# Substitutions in a minibinder against a RelE/ParE family toxin

An arginine sits on a strand of the target, between a leucine and a valine, offering both a positive charge and a long aliphatic stem. The site around it also includes helices and glycine-containing loops. The target is a bacterial type II toxin-antitoxin system toxin of the RelE/ParE family, or possibly one domain of it.

Target sequence: MSFKVRFSKPFKRSLRHLVQKYRQVQSDLESAIEVLLFYPDLGKVIPNTSGVRKLRVASSNMAKGKRGGFRLLYLVDKEKCCIALLFVYAKSEKKDISRKELESIIEEALRE

Starting minibinder, 79 residues: ETKEEMLEVLKEFVEENGVKSKKSKRMAIMMIINFAKDNGIKDIDEAKEVLREFADGLGVDYDDFLEEFIEVFKFQMED

In silico complex, binder last:
Amino acid sequence: MSFKVRFSKPFKRSLRHLVQKYRQVQSDLESAIEVLLFYPDLGKVIPNTSGVRKLRVASSNMAKGKRGGFRLLYLVDKEKCCIALLFVYAKSEKKDISRKELESIIEEALRE
Amino acid sequence: ETKEEMLEVLKEFVEENGVKSKKSKRMAIMMIINFAKDNGIKDIDEAKEVLREFADGLGVDYDDFLEEFIEVFKFQMED
Repeated sequence: MSFKVRFSKPFKRSLRHLVQKYRQVQSDLESAIEVLLFYPDLGKVIPNTSGVRKLRVASSNMAKGKRGGFRLLYLVDKEKCCIALLFVYAKSEKKDISRKELESIIEEALRE
Repeated sequence: ETKEEMLEVLKEFVEENGVKSKKSKRMAIMMIINFAKDNGIKDIDEAKEVLREFADGLGVDYDDFLEEFIEVFKFQMED
């Protein structure tokens, strides 16, 4: 049984923002996405979000001793074997995602 | 997931992807660290024991994974 990936509009928008600052972000995310296709439950469920998961992704662009990397938000639909990528951000730019931001992202992603 | 269930996931992963490339090694390490986190393991020495158990079960060399495992574990345990 194999999963497929869906790139939501808010994910594409957030990725375009990061590509401008982090030239290798697509390569860094590709590795993480490959793990998710094999093991969708890797990220931790964010409480009270109807199953949105957060995965920490190491950044190739960050210097030694710097913390952060990226955070990838996604949903798993096991019945349809689909992983919907919702949003990605750099920890150095955003400490966390607010509930209102997340609800807006989910609503936009599900409208597609 | 129980330890036995995770070992079966890792065996399937190794059969499909191998574990000798840097990419496949990192992917396996991420899955092992996720197991440790789900079981409340925050101590690096306890996490190393989890790595040893899975390496033994997979028939792979613990020492080949240790340096990268420590690096990734510390990153994954950040706030």

All structures and effects described here were predicted by computation and assessed at the interface, not measured. Each round was made on the best design so far, called the reference, and compared with it. The starting design had no reliably modelled binding position.

## Round 1: K23R

K23R, in binder helix 2, left predicted affinity about the same. The positive charge was conserved and neither version docked convincingly, so the reference stayed.

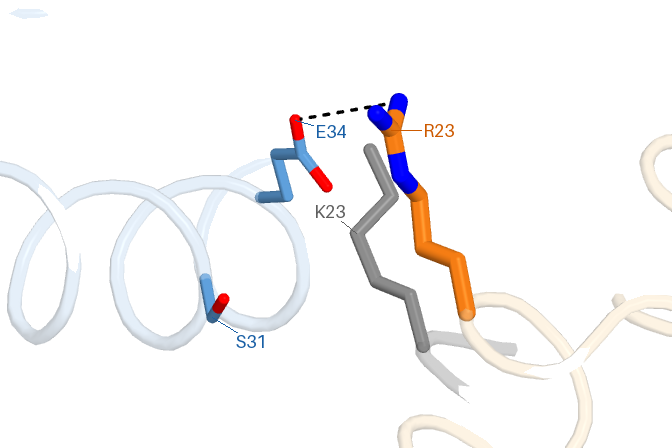
K23R near target Ser31 and Glu34, with the old side chain gray, the new one orange and target residues blue. Each close-up shows one of several predicted models, with close polar atoms joined by dashes; the text counts only contacts that most of the models share.

## Round 2: E12K

E12K made no appreciable difference to the calculation. Reversing this charge in helix 1 left the binder's placement uncertain, and the substitution was dropped.

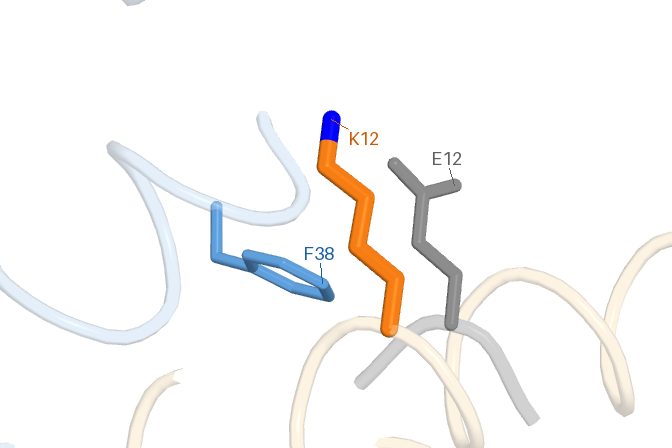
E12K with target Phe38.

## Round 3: E1Q and E12Y

E1Q and E12Y together were predicted to be roughly neutral. Removing negative charges from the N-terminus and helix 1 produced no dependable complex, and neither was kept.

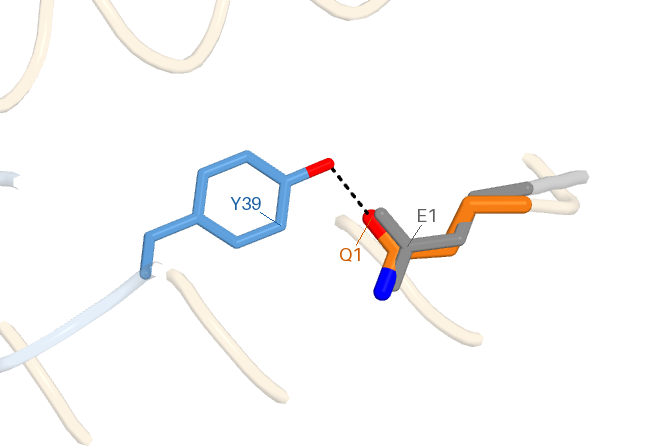
E1Q with target Tyr39.

## Round 4: M31Q

M31Q was disfavored by the calculation. A hydrophobic side chain in helix 2 became polar, but without a trustworthy pose no contact could explain the result.

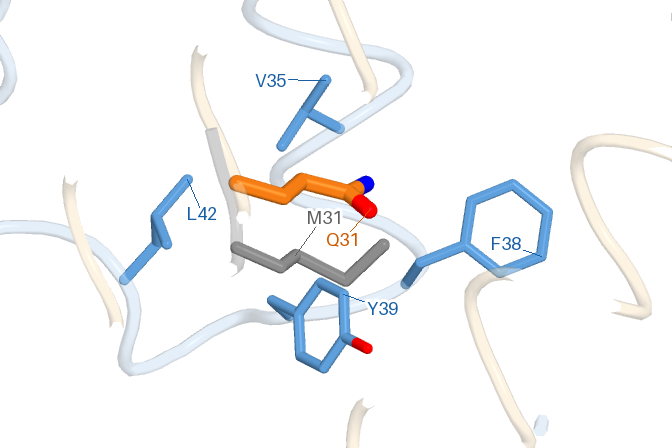
M31Q with target Val35, Phe38, Tyr39 and Leu42.

## Round 5: F13Y and E16Q

With F13Y and E16Q, predicted affinity was lower. Helix 1 gained a hydroxyl and lost a charge. Docking remained unresolved, and the effects could not be separated.

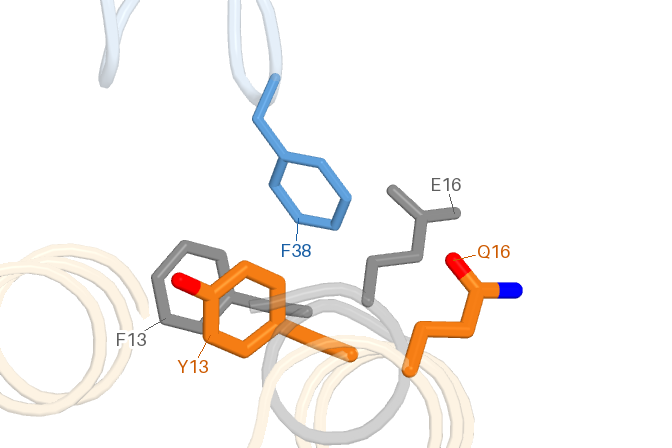
F13Y and E16Q with target Phe38.

## Round 6: N34I

N34I was predicted to bind about as well as the reference. Exchanging an amide for a branched hydrocarbon in helix 2 did not settle the pose, and Asn34 was retained.

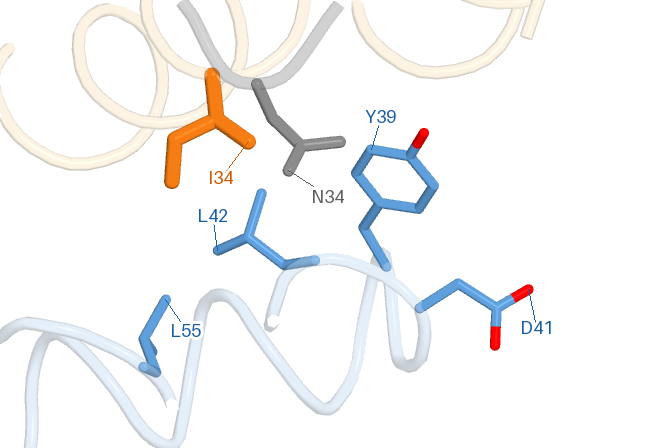
N34I with target Tyr39, Asp41, Leu42 and Leu55.

## Round 7: M31V and E78N

M31V with E78N gave a predicted loss. One shortened a helix 2 side chain and the other removed a charge from the C-terminal tail. With no reliable interface, neither could be singled out.

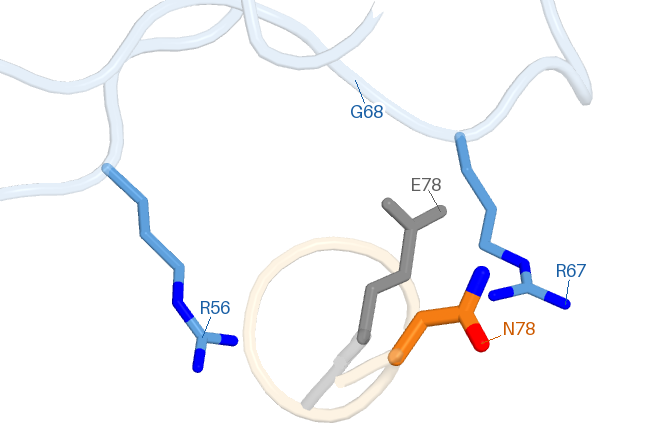
E78N with target Arg56, Arg67 and Gly68.

## Round 8: F75K and D79W

The design with F75K and D79W was predicted to bind more weakly. It had a lysine in helix 4 and a bulky aromatic at the C-terminus, but no credible contacts to interpret. The starting design remained the reference.

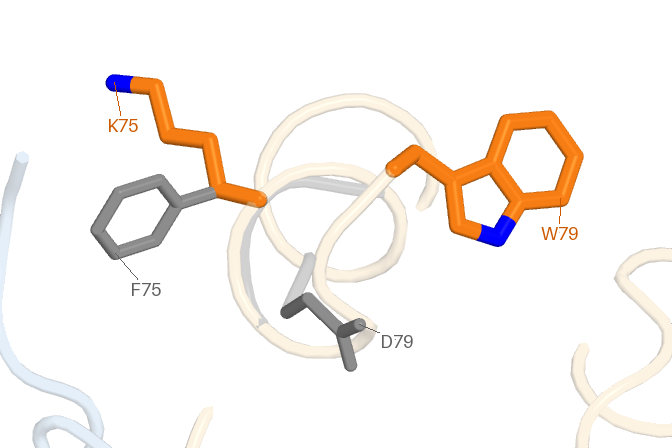
D79W and F75K, with the old binder laid onto the new pose and no target residue close enough to draw.

## Round 9: M31F

M31F produced a large predicted gain and became the reference. The binder now had a defined position, with its Phe31 in helix 2 resting against target Val35 and Leu42.

A broad, rigid ring probably covered this hydrophobic patch better than flexible methionine. That reading also fitted the predicted losses with polar glutamine and with small valine, although valine had been tried only alongside another substitution.

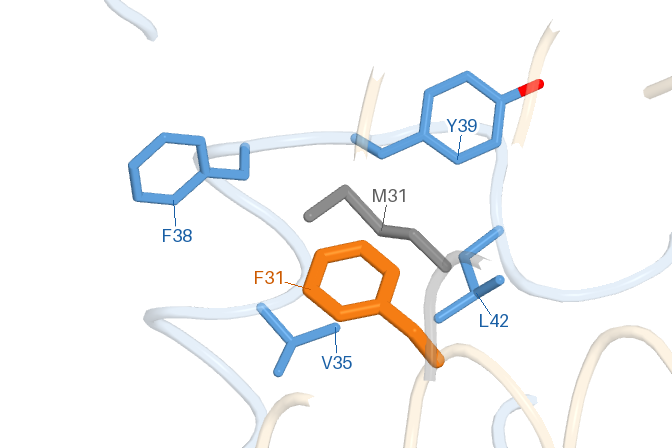
M31F with target Val35, Phe38, Tyr39 and Leu42.

## Round 10: K23R and F75E

K23R and F75E together were favored by the calculation, and both were carried forward. Binder Arg23 kept the salt bridge that lysine had made to target Glu34.

In helix 4, Phe75 had lain against target Gly65. Glu75 instead nestled against target Ser59, Gly68 and Gly69 and hydrogen-bonded to the Ser59 backbone, preserving a main-chain bond to Gly68. Binder Gln76 gained hydrogen bonds to target Arg56, Val57 and Gly68, while binder Asp38 lost its salt bridge to Arg56.

The contacts pointed toward F75E, since a carboxylate can accept bonds from exposed loop amides. However, K23R had been tested alone only in an undocked design, so the credit remained shared.

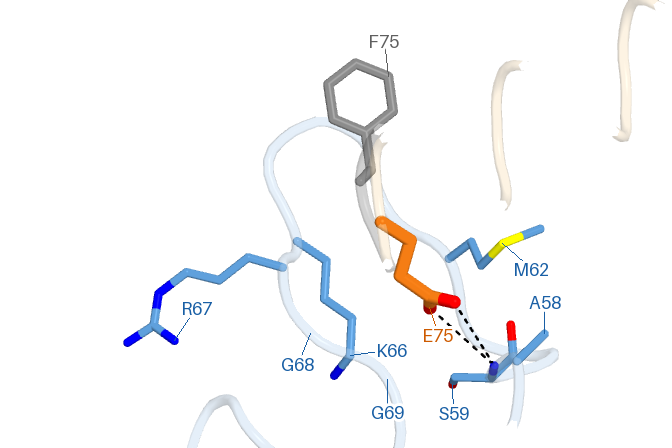
F75E with target Ala58, Ser59, Met62 and the stretch from Lys66 to Gly69.

## Round 11: L10V and K37L

Predicted affinity was higher with L10V and K37L, and the pair entered the reference. Position 10, in helix 1, made no persistent target contact before or after. In helix 2, Leu37 leaned on target Arg56 as lysine had, and binder Asp38 recovered its salt bridge to that arginine.

Binder Gln76 now lay against Arg56 and bonded through its backbone to target Arg71, giving up bonds to Arg56 and Gly68. Binder Glu78 also lost a backbone bond to Arg56. Removing a positive charge beside the arginine plausibly helped, though K37L was not isolated.

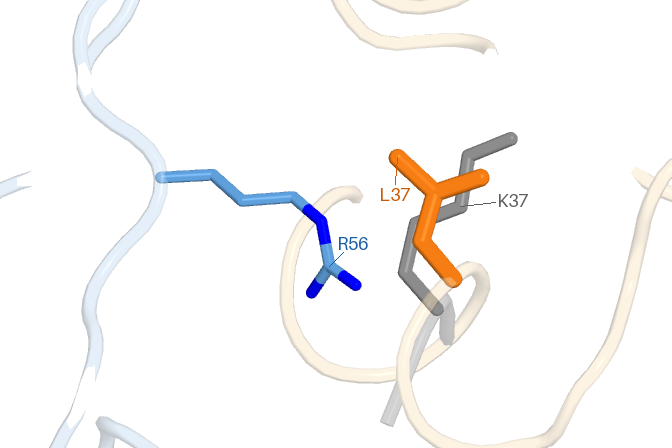
K37L with target Arg56.

## Round 12: R23L

R23L was predicted to bind much more weakly. Binder Arg23 had packed against and hydrogen-bonded to target Ser31 while pairing with Glu34. Leucine only grazed Ser31, and binder Met30 lost contact with target Val35.

A new bond from binder Arg26 to the target Ala58 backbone evidently did not compensate. This polar part of the target helix appeared to need a long, positive partner, so Arg23 stayed.

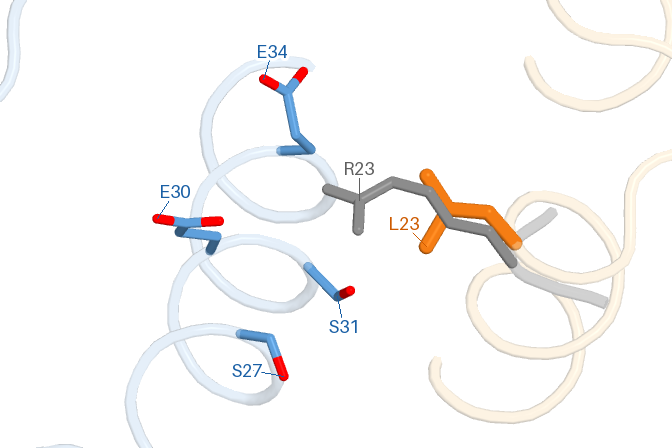
R23L with target Ser27, Glu30, Ser31 and Glu34.

## Round 13: E75L

E75L was strongly disfavored by the calculation. In the reference, binder Glu75 hydrogen-bonded to the backbones of target Ser59 and Gly69 and fitted against Gly68 and Gly69. Leucine touched target Met62 instead, and binder Met77 lost its backbone bond to target Lys91.

Like the original phenylalanine, leucine had no side-chain acceptor for the loop amides, which likely explained the preference for glutamate. The reference was unchanged.

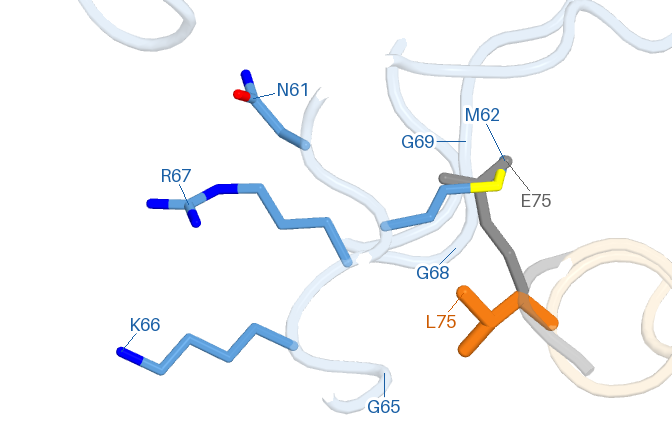
E75L with target Asn61, Met62 and the stretch from Gly65 to Gly69.

## Round 14: R23V

R23V brought a large predicted loss. Valine kept none of the arginine's contacts with target Ser31 and Glu34. Binder Met6, Met27 and Phe31 also lost packing with target Leu42, Ser31 and Phe38, respectively.

Binder Arg26 found target Asp28 and Ala58, and binder Met30 reached Ser31, suggesting that the helix had shifted. As with leucine, a shorter, uncharged side chain seemed unable to anchor this end, and it was not kept.

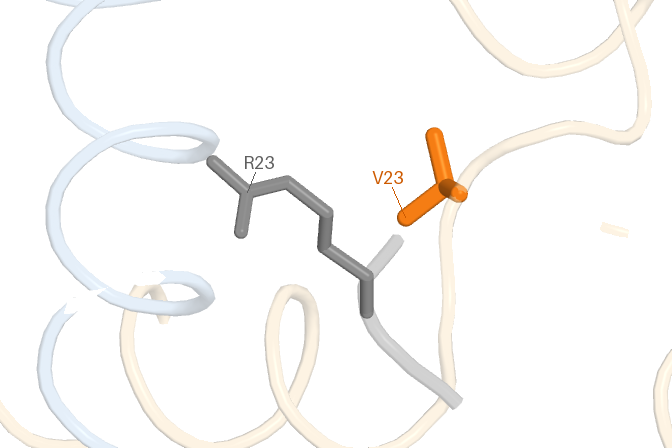
R23V, with the old binder laid onto the new pose and no target residue close enough to draw.

## Round 15: D38Y

With D38Y, predicted affinity was far lower. Binder Asp38, in helix 2, had formed a salt bridge with target Arg56 and both packing and a backbone hydrogen bond with Lys44. Tyrosine retained only the packing.

The backbone of binder Gln76 switched from target Arg71 to Arg56, and binder Met77 released Lys91. A small acid presumably suited the space between two basic residues better than a neutral ring, and Asp38 was retained.

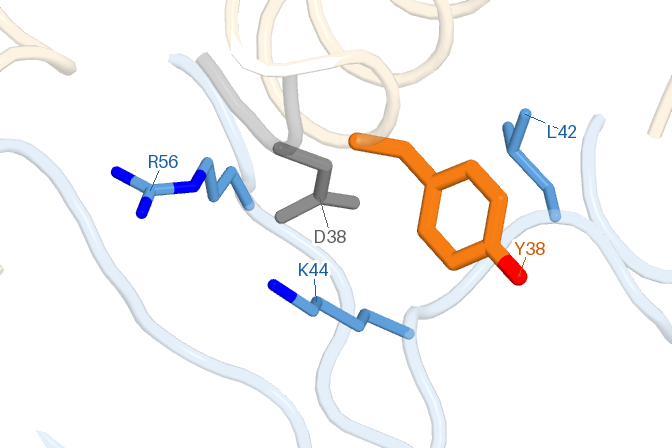
D38Y with target Leu42, Lys44 and Arg56.

## Round 16: N34E

N34E was predicted to weaken binding and was set aside. Like asparagine, glutamate packed against target Leu42, Leu55 and Arg56 and hydrogen-bonded to the Arg56 backbone. It also added a salt bridge to Arg56, and binder Phe31 gained contact with target Tyr39.

Elsewhere, binder Met30 lost target Val35, Asp38 lost its packing on target Lys44, and Gln76 lost its backbone bond to target Arg71. The local contacts did not explain the outcome. Placing a charge beside the two leucines may have cost more than the salt bridge returned.

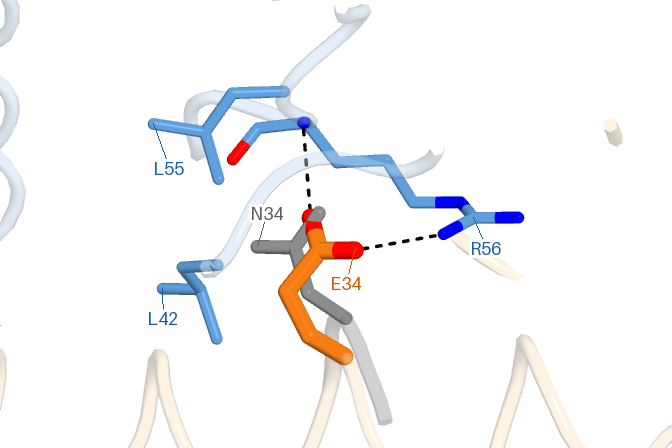
N34E with target Leu42, Leu55 and Arg56.

## Round 17: V9I and Q76L

V9I with Q76L was predicted to bind more tightly and became the reference. In helix 1, Ile9 met target Phe38 and Tyr39, as valine had. In helix 4, Leu76 gave up glutamine's side-chain bonds to target Val57 and Arg71 but extended its packing from Arg56 to Val57 and Ala58. Its backbone bonded to both arginines.

Binder Glu78 gained backbone bonds to the same arginines, and Glu75 reached target Ala58. Binder Met27, Met30 and Met77 lost contacts with target Ser31, Val35 and Lys91, respectively. Fuller hydrophobic coverage may have outweighed these losses, but neither substitution was tested alone.

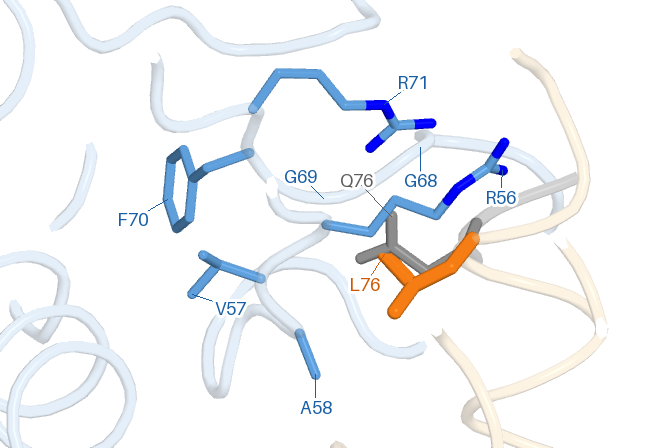
Q76L with target Arg56, Val57, Ala58 and the stretch from Gly68 to Arg71.

## The final design

The round 17 design was the best overall, combining V9I, L10V, K23R, M31F, K37L, F75E and Q76L. Its interface was confidently modelled and its predicted affinity was far higher than at the start.

Final sequence: ETKEEMLEIVKEFVEENGVKSKRSKRMAIMFIINFALDNGIKDIDEAKEVLREFADGLGVDYDDFLEEFIEVFKELMED

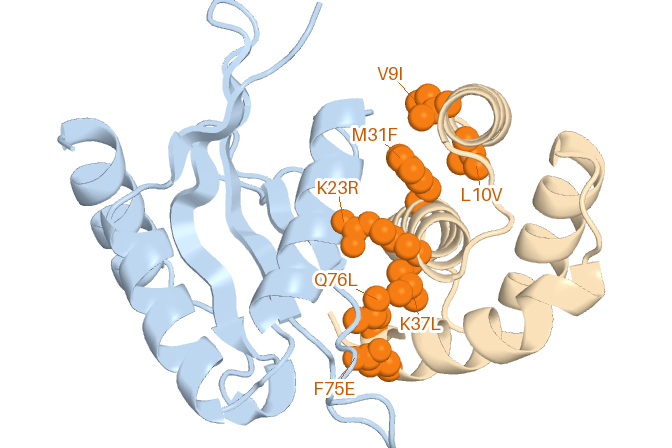
The whole final complex, with the target pale blue, the binder pale orange and side chains that differ from the start as orange spheres.

## What this target wants from a binder

The predictions favored hydrophobic cover over target Val35, Phe38, Tyr39 and Leu42. A large aromatic at binder position 31 was the clearest single gain, with Met6, Ile9, Phe13 and Met27 surrounding it in the final model.

Around target Arg56, they favored a neutral amide over an acid at binder position 34 and a small acid at 38. Leucines at 37 and 76 packed against the arginine, though each arrived in a paired substitution. The binder's tail added backbone bonds to target Arg56 and Arg71 and a salt bridge from Asp79 to Arg56.

At the polar edges, the calculation preferred a long, positive side chain at binder position 23 for target Ser31 and Glu34, and glutamate at 75 for the loop backbone near target Ser59 and Gly69. It argued against aliphatic residues at 23, leucine at 75, tyrosine at 38, glutamine at 31 and glutamate at 34, where even an added salt bridge came with lower predicted affinity.